Minibinder variants against a Flavobacteriaceae DUF4468 protein

An arginine on one strand of the target lay within reach of acidic side chains from neighboring helices of the starting binder. The target was a DUF4468 domain-containing protein from Flavobacteriaceae, and the binder was a 68-residue miniprotein. All structures and binding effects here were computed, with a model scoring each interface, and none was measured.

Target sequence: MRKTLTLLAILSFLFINAQSKKGTIYLKDSTELKGLVKAKMLGGIKYKANLNSDIIHYENSQLNGYDIEREDKSVERYRFKLVQGISRKMKIVQLGKINLYSVFVTNSGSAMGMGMGAGMSLPASSGYVYFLEKNNVTIRTGAWLKKRKFNLIEDCPTLIDKIKKKEFKKKQVVDIINYYNKECV

Starting binder: MSDDDDNTFDGPPGPNLKTLRGRQEFLIQIVEFAGFQAEKNYPDLDDLDPYIDEIVQSAVFAIKEALQ

Co-folded model of the target and the binder:
Amino acid sequence: MRKTLTLLAILSFLFINAQSKKGTIYLKDSTELKGLVKAKMLGGIKYKANLNSDIIHYENSQLNGYDIEREDKSVERYRFKLVQGISRKMKIVQLGKINLYSVFVTNSGSAMGMGMGAGMSLPASSGYVYFLEKNNVTIRTGAWLKKRKFNLIEDCPTLIDKIKKKEFKKKQVVDIINYYNKECV
Amino acid sequence: MSDDDDNTFDGPPGPNLKTLRGRQEFLIQIVEFAGFQAEKNYPDLDDLDPYIDEIVQSAVFAIKEALQ
Repeated sequence: MRKTLTLLAILSFLFINAQSKKGTIYLKDSTELKGLVKAKMLGGIKYKANLNSDIIHYENSQLNGYDIEREDKSVERYRFKLVQGISRKMKIVQLGKINLYSVFVTNSGSAMGMGMGAGMSLPASSGYVYFLEKNNVTIRTGAWLKKRKFNLIEDCPTLIDKIKKKEFKKKQVVDIINYYNKECV
Repeated sequence: MSDDDDNTFDGPPGPNLKTLRGRQEFLIQIVEFAGFQAEKNYPDLDDLDPYIDEIVQSAVFAIKEALQ
């Protein structure tokens, strides 16, 4: 009897915690709000200060970003960055002298396949496109680091040489920026 | 409260095409995916090939400006 009730209580507690997403909201006035955070795909977030609080809705225009804790306790950190004057939501991959951000791209769950004609289908495809920020300027570098972006890392000739010798391939954007931030600053 | 009925960050279908914001996000997804596919298919083309990053960002800008 007691062991069964204890097990049910433990399982109930685990289910409650598995449904909650801890997070932090960063408002435009630099206010940080910790609590429960759910992001919507079309933008905006739902926020609760705690499980018993009313839901407060924030639009993307009210936010500098937000952090969401995953069930494995890793934290996904999202920021709104200006690229040529256009605000884009991006995931922080790494912070350093160069900040690295990613945007997830996919052909699944979109209407893109509807225009391919009757009976045709494309394999699901997805990946990340990357953005680099240095000196408060954020630019797209896409799926790989192009030569036109080498000016961002040219103060580290060792890294340029490693890329030229193919010790790093240009598609290894994360590894390249990690090396720059750890070894070249 | 309709928390479970709303699209969540990680699971739901693409943008709602009945709204202006949904149509903008859909077009931006198409443009970014097209850019990604071009980069995937031509990873070793020298820098003389099209300016994919600039083309994609210009298209994103045009989508945002044209639909405001």

That arginine, Arg140, formed salt bridges with Glu32 and Glu39 on binder helix 2 and Asp53 on helix 3. Nearby, binder Phe33 and Phe36 rested on a largely uncharged stretch of the target. Each trial was made from the best design so far, called the reference, and compared with it.

In trial 1, Asp47 to Leu, in a binder loop, was computed to be about neutral. The aspartate had only grazed target Lys147, and the leucine found no lasting partner. Elsewhere, binder Asp44 gained a salt bridge with target Lys170, and binder Phe26 came away from target Ala111. Little seemed to depend on position 47, and the starting design remained the reference.

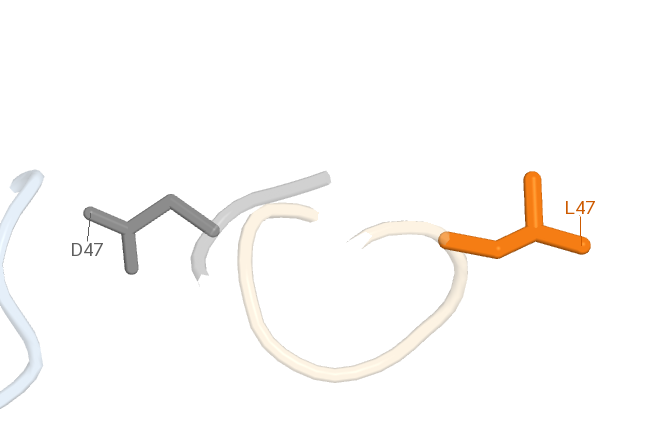
Asp47 to Leu, with the old binder laid onto the new pose, the old side chain gray and the new one orange; target residues, blue in close-ups, are too distant to be drawn here. The close-ups each come from a single predicted structure, whose polar contacts are dashed; the description keeps to bonds found in a majority of the models.

Trial 2 combined Asn16 to Leu, in a loop, with Arg21 to Leu, on helix 2, and was far inferior by the score. Asn16 had brushed target Leu42, while Arg21 had hydrogen-bonded to the Leu42 backbone and formed a salt bridge with target Glu59. The variant could not be placed reliably on the target, so it offered no contacts to explain the drop. Hydrophobic side chains may have suited these polar positions poorly, but neither mutation could be blamed alone. Both were dropped.

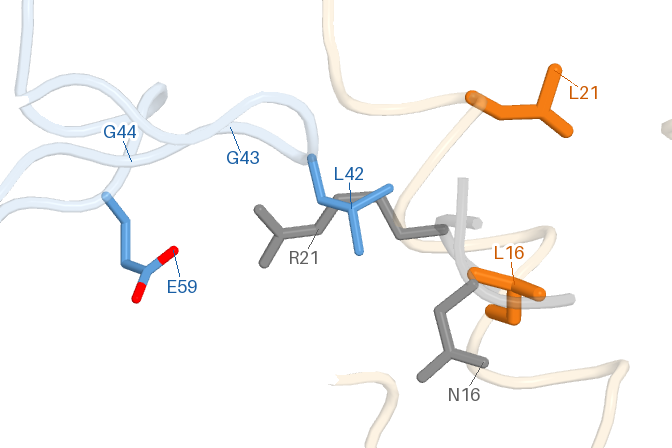
Asn16 to Leu and Arg21 to Leu, laid onto the earlier design's pose beside target Leu42, Gly43, Gly44 and Glu59.

In trial 3, Phe9 to Trp, in a loop, together with Asp53 to Ser, on helix 3, was computed to be unfavorable. The tryptophan settled against target Val37 and Lys38, where the phenylalanine had held no steady contact. Asp53, however, had formed salt bridges with target Arg140, Lys146 and Lys149, and serine only touched and hydrogen-bonded to Arg140. Removing a negative charge from this basic cluster was the likelier cost, although the trial did not isolate it. Neither mutation was kept.

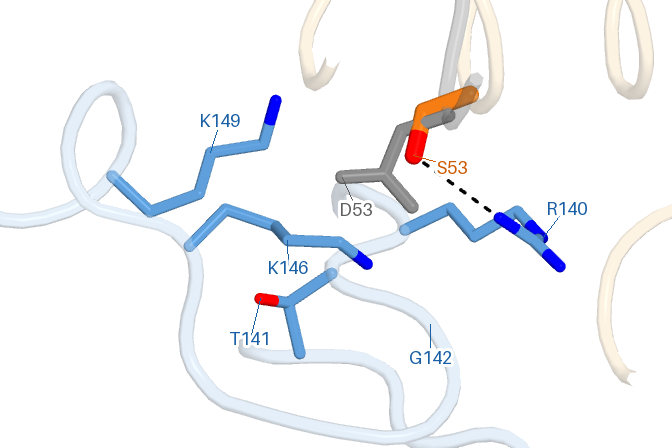
Asp53 to Ser, with target Arg140, Thr141, Gly142, Lys146 and Lys149.

Trial 4, Lys40 to His on helix 2 with Glu54 to Gln on helix 3, was inferior by the score. Position 40 traded a faint contact with target Ser125 for faint ones with Ala143 and Lys171. Glu54 had formed a salt bridge with target Arg148, whereas the neutral glutamine had no regular partner. Other contacts also disappeared, including the hydrogen bond from binder Gln37 to target Ser125. The cost may have been spread over these losses, and the reference stood.

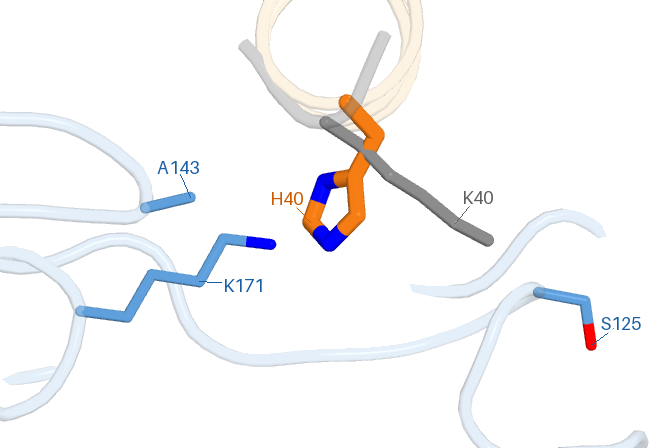
Lys40 to His, with target Ser125, Ala143 and Lys171.

In trial 5, Gln29 to His, on helix 2, was computed to be favorable. The glutamine had scarcely reached target Ser110. Histidine lay against target Val105 and hydrogen-bonded to the backbone of Thr106, plausibly anchoring the helix to that strand with a ring that is both flat and polar. Binder Asp6 also gained contact with target His57, while binder Ile30 lost its packing against target Met112. This variant became the reference.

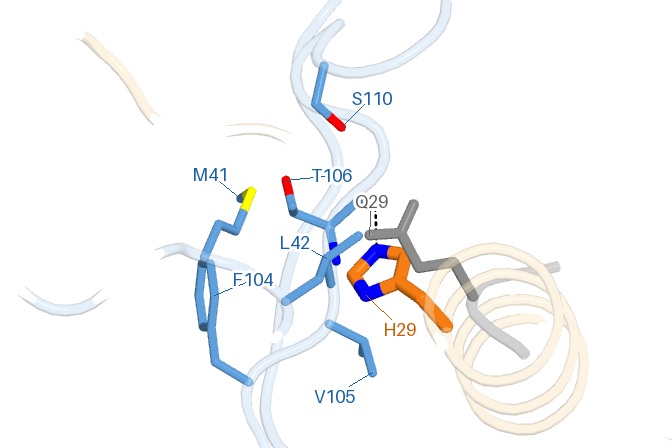
Gln29 to His, with target Met41, Leu42, Phe104, Val105, Thr106 and Ser110.

Phe33 to Val, on helix 2, left the score about level in trial 6. The ring had covered target Val105, Thr106, Asn107 and Ser125, and the smaller valine reached only Asn107. Contacts elsewhere were reshuffled: binder Tyr51 gained a hydrogen bond to target Arg148, and binder Asp10 lost its salt bridge with target Lys21. Either the ring contributed less than its footprint suggested or other contacts compensated. Phe33 stayed.

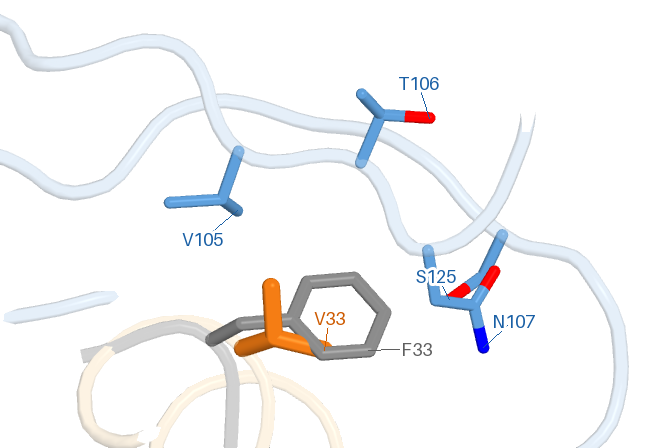
Phe33 to Val, with target Val105, Thr106, Asn107 and Ser125.

Trial 7 reversed a charge on helix 2, Arg21 to Glu, and was superior by the score. In the current reference, the arginine no longer made any steady contact with the target. Glutamate rested against target Asn60 and hydrogen-bonded to it, though this brought it near the like charge of target Glu59. The new polar contact apparently outweighed that repulsion. The result also argued against loss of positive charge as the explanation for trial 2. Glu21 was carried forward with His29.

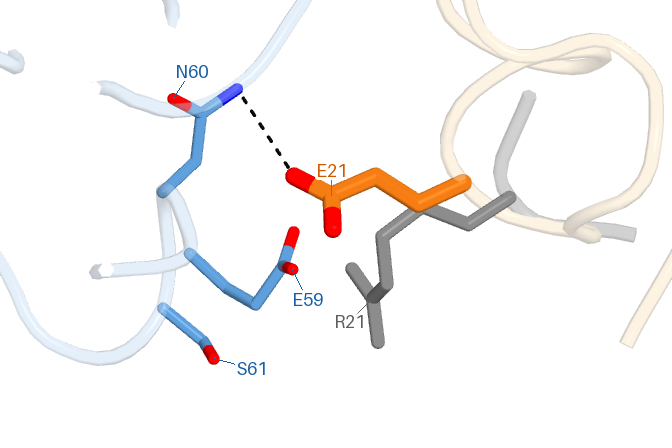
Arg21 to Glu, with target Glu59, Asn60 and Ser61.

In trial 8, the loop mutation Asp46 to Tyr made no appreciable computed difference. Aspartate had touched target Trp144 and Lys147 and hydrogen-bonded to the Lys147 backbone, while tyrosine kept only the Trp144 contact. Among several other gains and losses, binder Pro43 also came to rest on Trp144, which may have helped to even the balance. The reference kept Asp46.

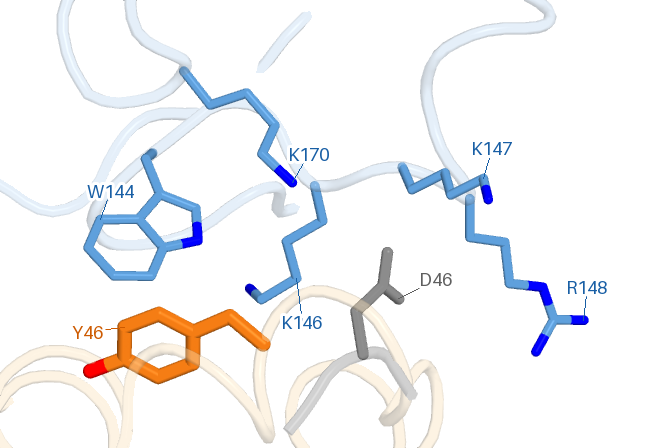
Asp46 to Tyr, with target Trp144, Lys146, Lys147, Arg148 and Lys170.

Trial 9, Glu32 to Tyr on helix 2, was computed to be unfavorable. Glutamate had formed salt bridges with both Arg88 and Arg140 of the target. Tyrosine lay against those arginines and target Phe131 but could not balance their charge. The binder shifted, and the backbone hydrogen bonds from its Asp5, Asp6 and Thr8 to target Lys46 and His57 were lost. The added packing seemed a poor exchange for the ion pairs, and the mutation was discarded.

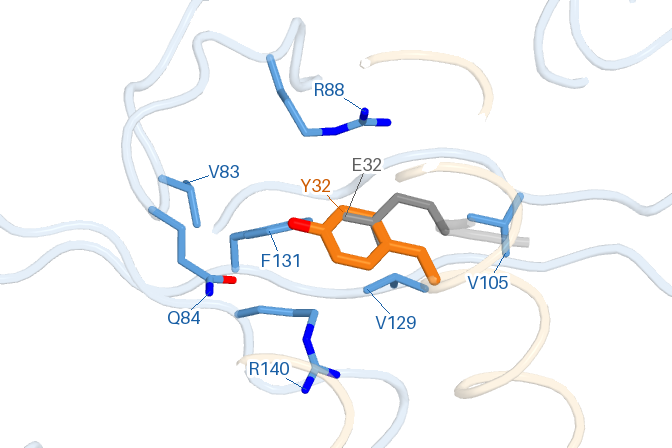
Glu32 to Tyr, with target residues including Arg88, Phe131 and Arg140.

In trial 10, Glu32 to Trp was inferior by the score. The larger ring reached target Val103 as well as Arg88, Phe131 and Arg140, but again the salt bridges vanished, the pose moved and the same N-terminal hydrogen bonds broke. New contacts from the binder loop around Gly14 did not make up the difference. Together, the aromatic variants suggested that this position needed a negative charge, a slimmer side chain or both. Glu32 was retained.

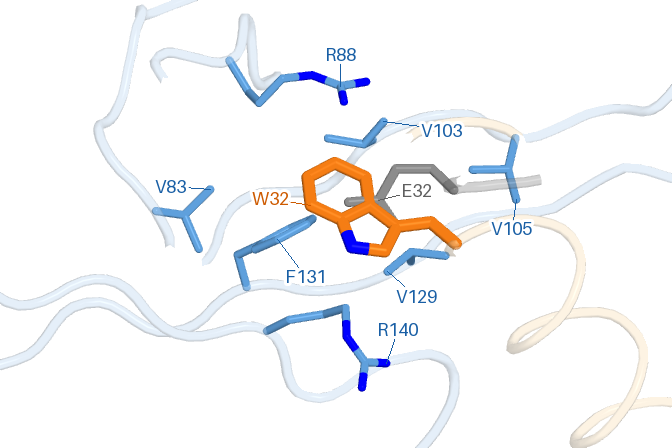
Glu32 to Trp, with target residues including Arg88, Val103, Phe131 and Arg140.

Val56 to Arg, on helix 3, was computed to be strongly unfavorable in trial 11. Valine had sat against target Arg140, and the new arginine did too, placing one positive charge beside another. The pose shifted and the binder's N-terminal backbone hydrogen bonds were lost, although its Asp49 and Asp53 found new salt bridges. Repulsion and added bulk next to Arg140 probably accounted for the drop. The reference was unchanged.

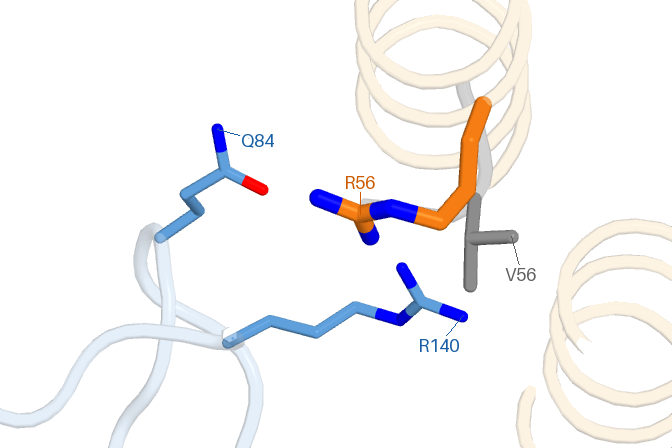
Val56 to Arg, with target Gln84 and Arg140.

Trial 12 paired Pro50 to Val with Tyr51 to Asp, in the loop before helix 3, and was superior by the score. Proline had made no persistent contact, whereas the valine backbone hydrogen-bonded to target Arg148. Asp51 preserved the tyrosine's packing against that arginine and added a salt bridge. Elsewhere, binder Glu54 gained a hydrogen bond to target Gln84, and binder Glu21 lost one to target Asn60. A more acidic loop, freed of a proline's constraint, may have fitted Arg148 better, but the credit could not be divided. Both mutations entered the reference.

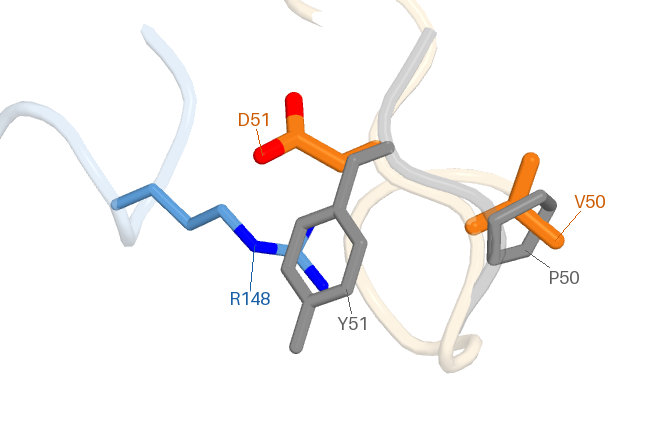
Pro50 to Val and Tyr51 to Asp, with target Arg148.

In trial 13, Asp6 to Pro on helix 1 and Phe61 to Val on helix 3 were together about even with the reference by the score. Position 6 hydrogen-bonded to target His57 through its backbone, and proline preserved that bond. Valine packed against target Ile86, which the phenylalanine had only skimmed, and binder Gln57 gained contacts with target Val83 and Gln84. These additions brought no clear predicted benefit, and neither mutation was adopted.

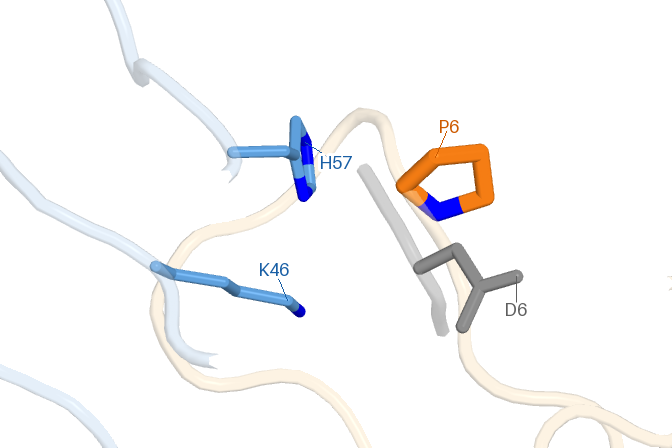
Asp6 to Pro, with target Lys46 and His57.

Trial 14, Phe33 to Asn, was computed to be roughly neutral. Asparagine still touched target Val105 and Thr106, gave up Ser125 and hydrogen-bonded to Asn107. Binder Phe26 and Phe36 picked up packing against target Met112 and Tyr128, respectively. With valine also tolerated earlier, this partly polar patch did not appear to require an aromatic ring at position 33. The reference stayed as it was.

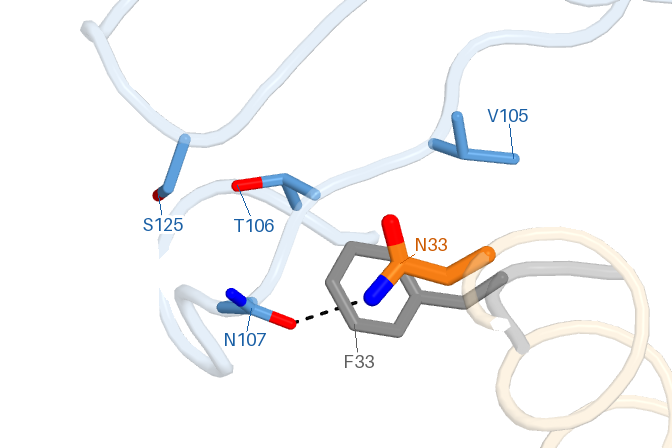
Phe33 to Asn, with target Val105, Thr106, Asn107 and Ser125.

In trial 15, Asp53 to Thr was computed to be unfavorable. Like serine before it, threonine touched and hydrogen-bonded to target Arg140 but lacked the aspartate's salt bridges with Arg140, Lys146 and Lys149. This time the mutation stood alone, which strengthened the inference that a neutral hydroxyl could not replace a carboxylate among these positive charges. Asp53 remained.

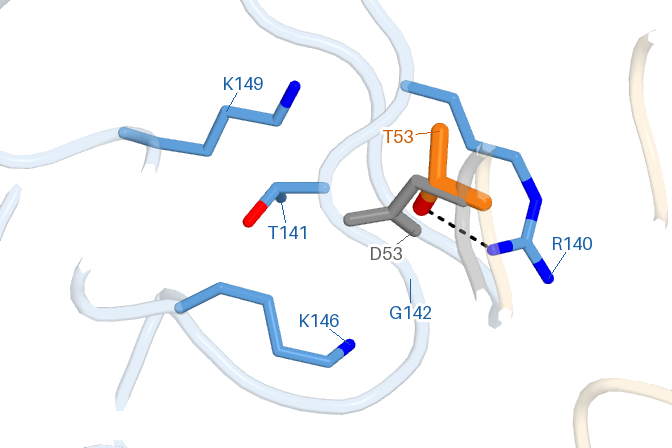
Asp53 to Thr, with target Arg140, Thr141, Gly142, Lys146 and Lys149.

Glu39 to Tyr, on helix 2, was inferior by the score in trial 16. Glutamate had formed salt bridges with target Arg140 and Lys146 and a hydrogen bond to the Ala143 backbone, while its own backbone bonded to target Trp144. Tyrosine merely leaned on Lys146, and binder Asp51 also lost its salt bridge with target Arg148. The ring seemed unable to reproduce this network of charge pairs and hydrogen bonds, and it was not kept.

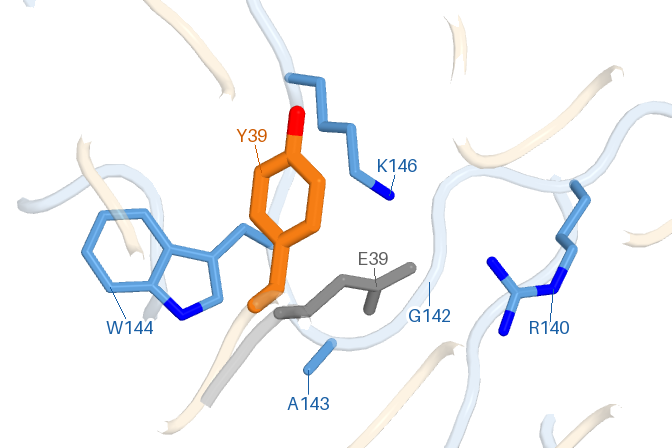
Glu39 to Tyr, with target Arg140, Gly142, Ala143, Trp144 and Lys146.

Trial 17 combined Pro13 to Asp, in a loop, with His29 to Asn, on helix 2, and was essentially tied with the reference by the score. Proline had touched only target Lys40, while aspartate also reached Lys38 and Met41 and hydrogen-bonded to the Met41 backbone. Asparagine kept the hydrogen bond to the target's Thr106 backbone but lost the histidine's packing against Leu42, Val105, Thr106 and Met112. That bond may have been what mattered most at position 29, or gains at position 13 may have masked a loss. Neither mutation was carried forward.

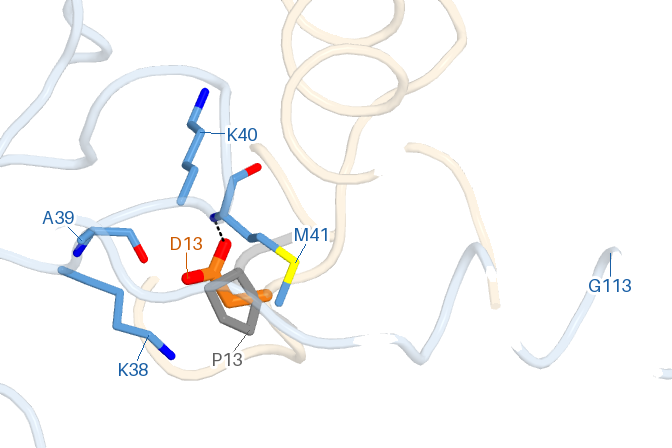
Pro13 to Asp, with target Lys38, Ala39, Lys40, Met41 and Gly113.

The best design overall was the reference set in trial 12, carrying Arg21 to Glu, Gln29 to His, Pro50 to Val and Tyr51 to Asp. It was far superior to the start by the score, and its interface was predicted with confidence.

Final binder: MSDDDDNTFDGPPGPNLKTLEGRQEFLIHIVEFAGFQAEKNYPDLDDLDVDIDEIVQSAVFAIKEALQ

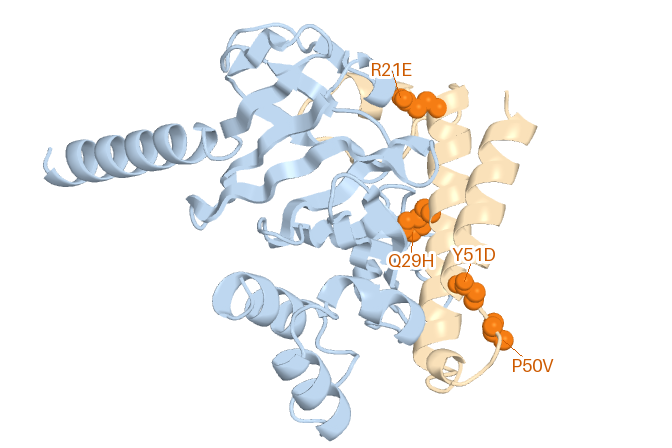
The whole final complex, with the target pale blue, the binder pale orange and the side chains that differ from the start as orange spheres.

Above all, the predictions favored acidic side chains facing the target's basic surface: binder Glu32 between Arg88 and Arg140, Glu39 between Arg140 and Lys146, and Asp53 among Arg140, Lys146 and Lys149. They also favored Val50 and Asp51, tested only as a pair, beside target Arg148, and the small, uncharged Val56 against Arg140. Away from that surface, they favored hydrogen-bonding side chains, with binder His29 reaching the backbone of target Thr106 and binder Glu21 reaching target Asn60 and Ser61.

Binder Phe9 and Phe36 provided broad packing in the final model, though neither was tested alone, while positions 33, 46 and 47 tolerated the substitutions tried. The predictions argued against aromatic rings in place of Glu32 or Glu39, a neutral hydroxyl in place of Asp53, and the pairing of His40 with Gln54. They argued most strongly against leucines at positions 16 and 21 together, and against a bulky positive side chain at position 56, next to target Arg140.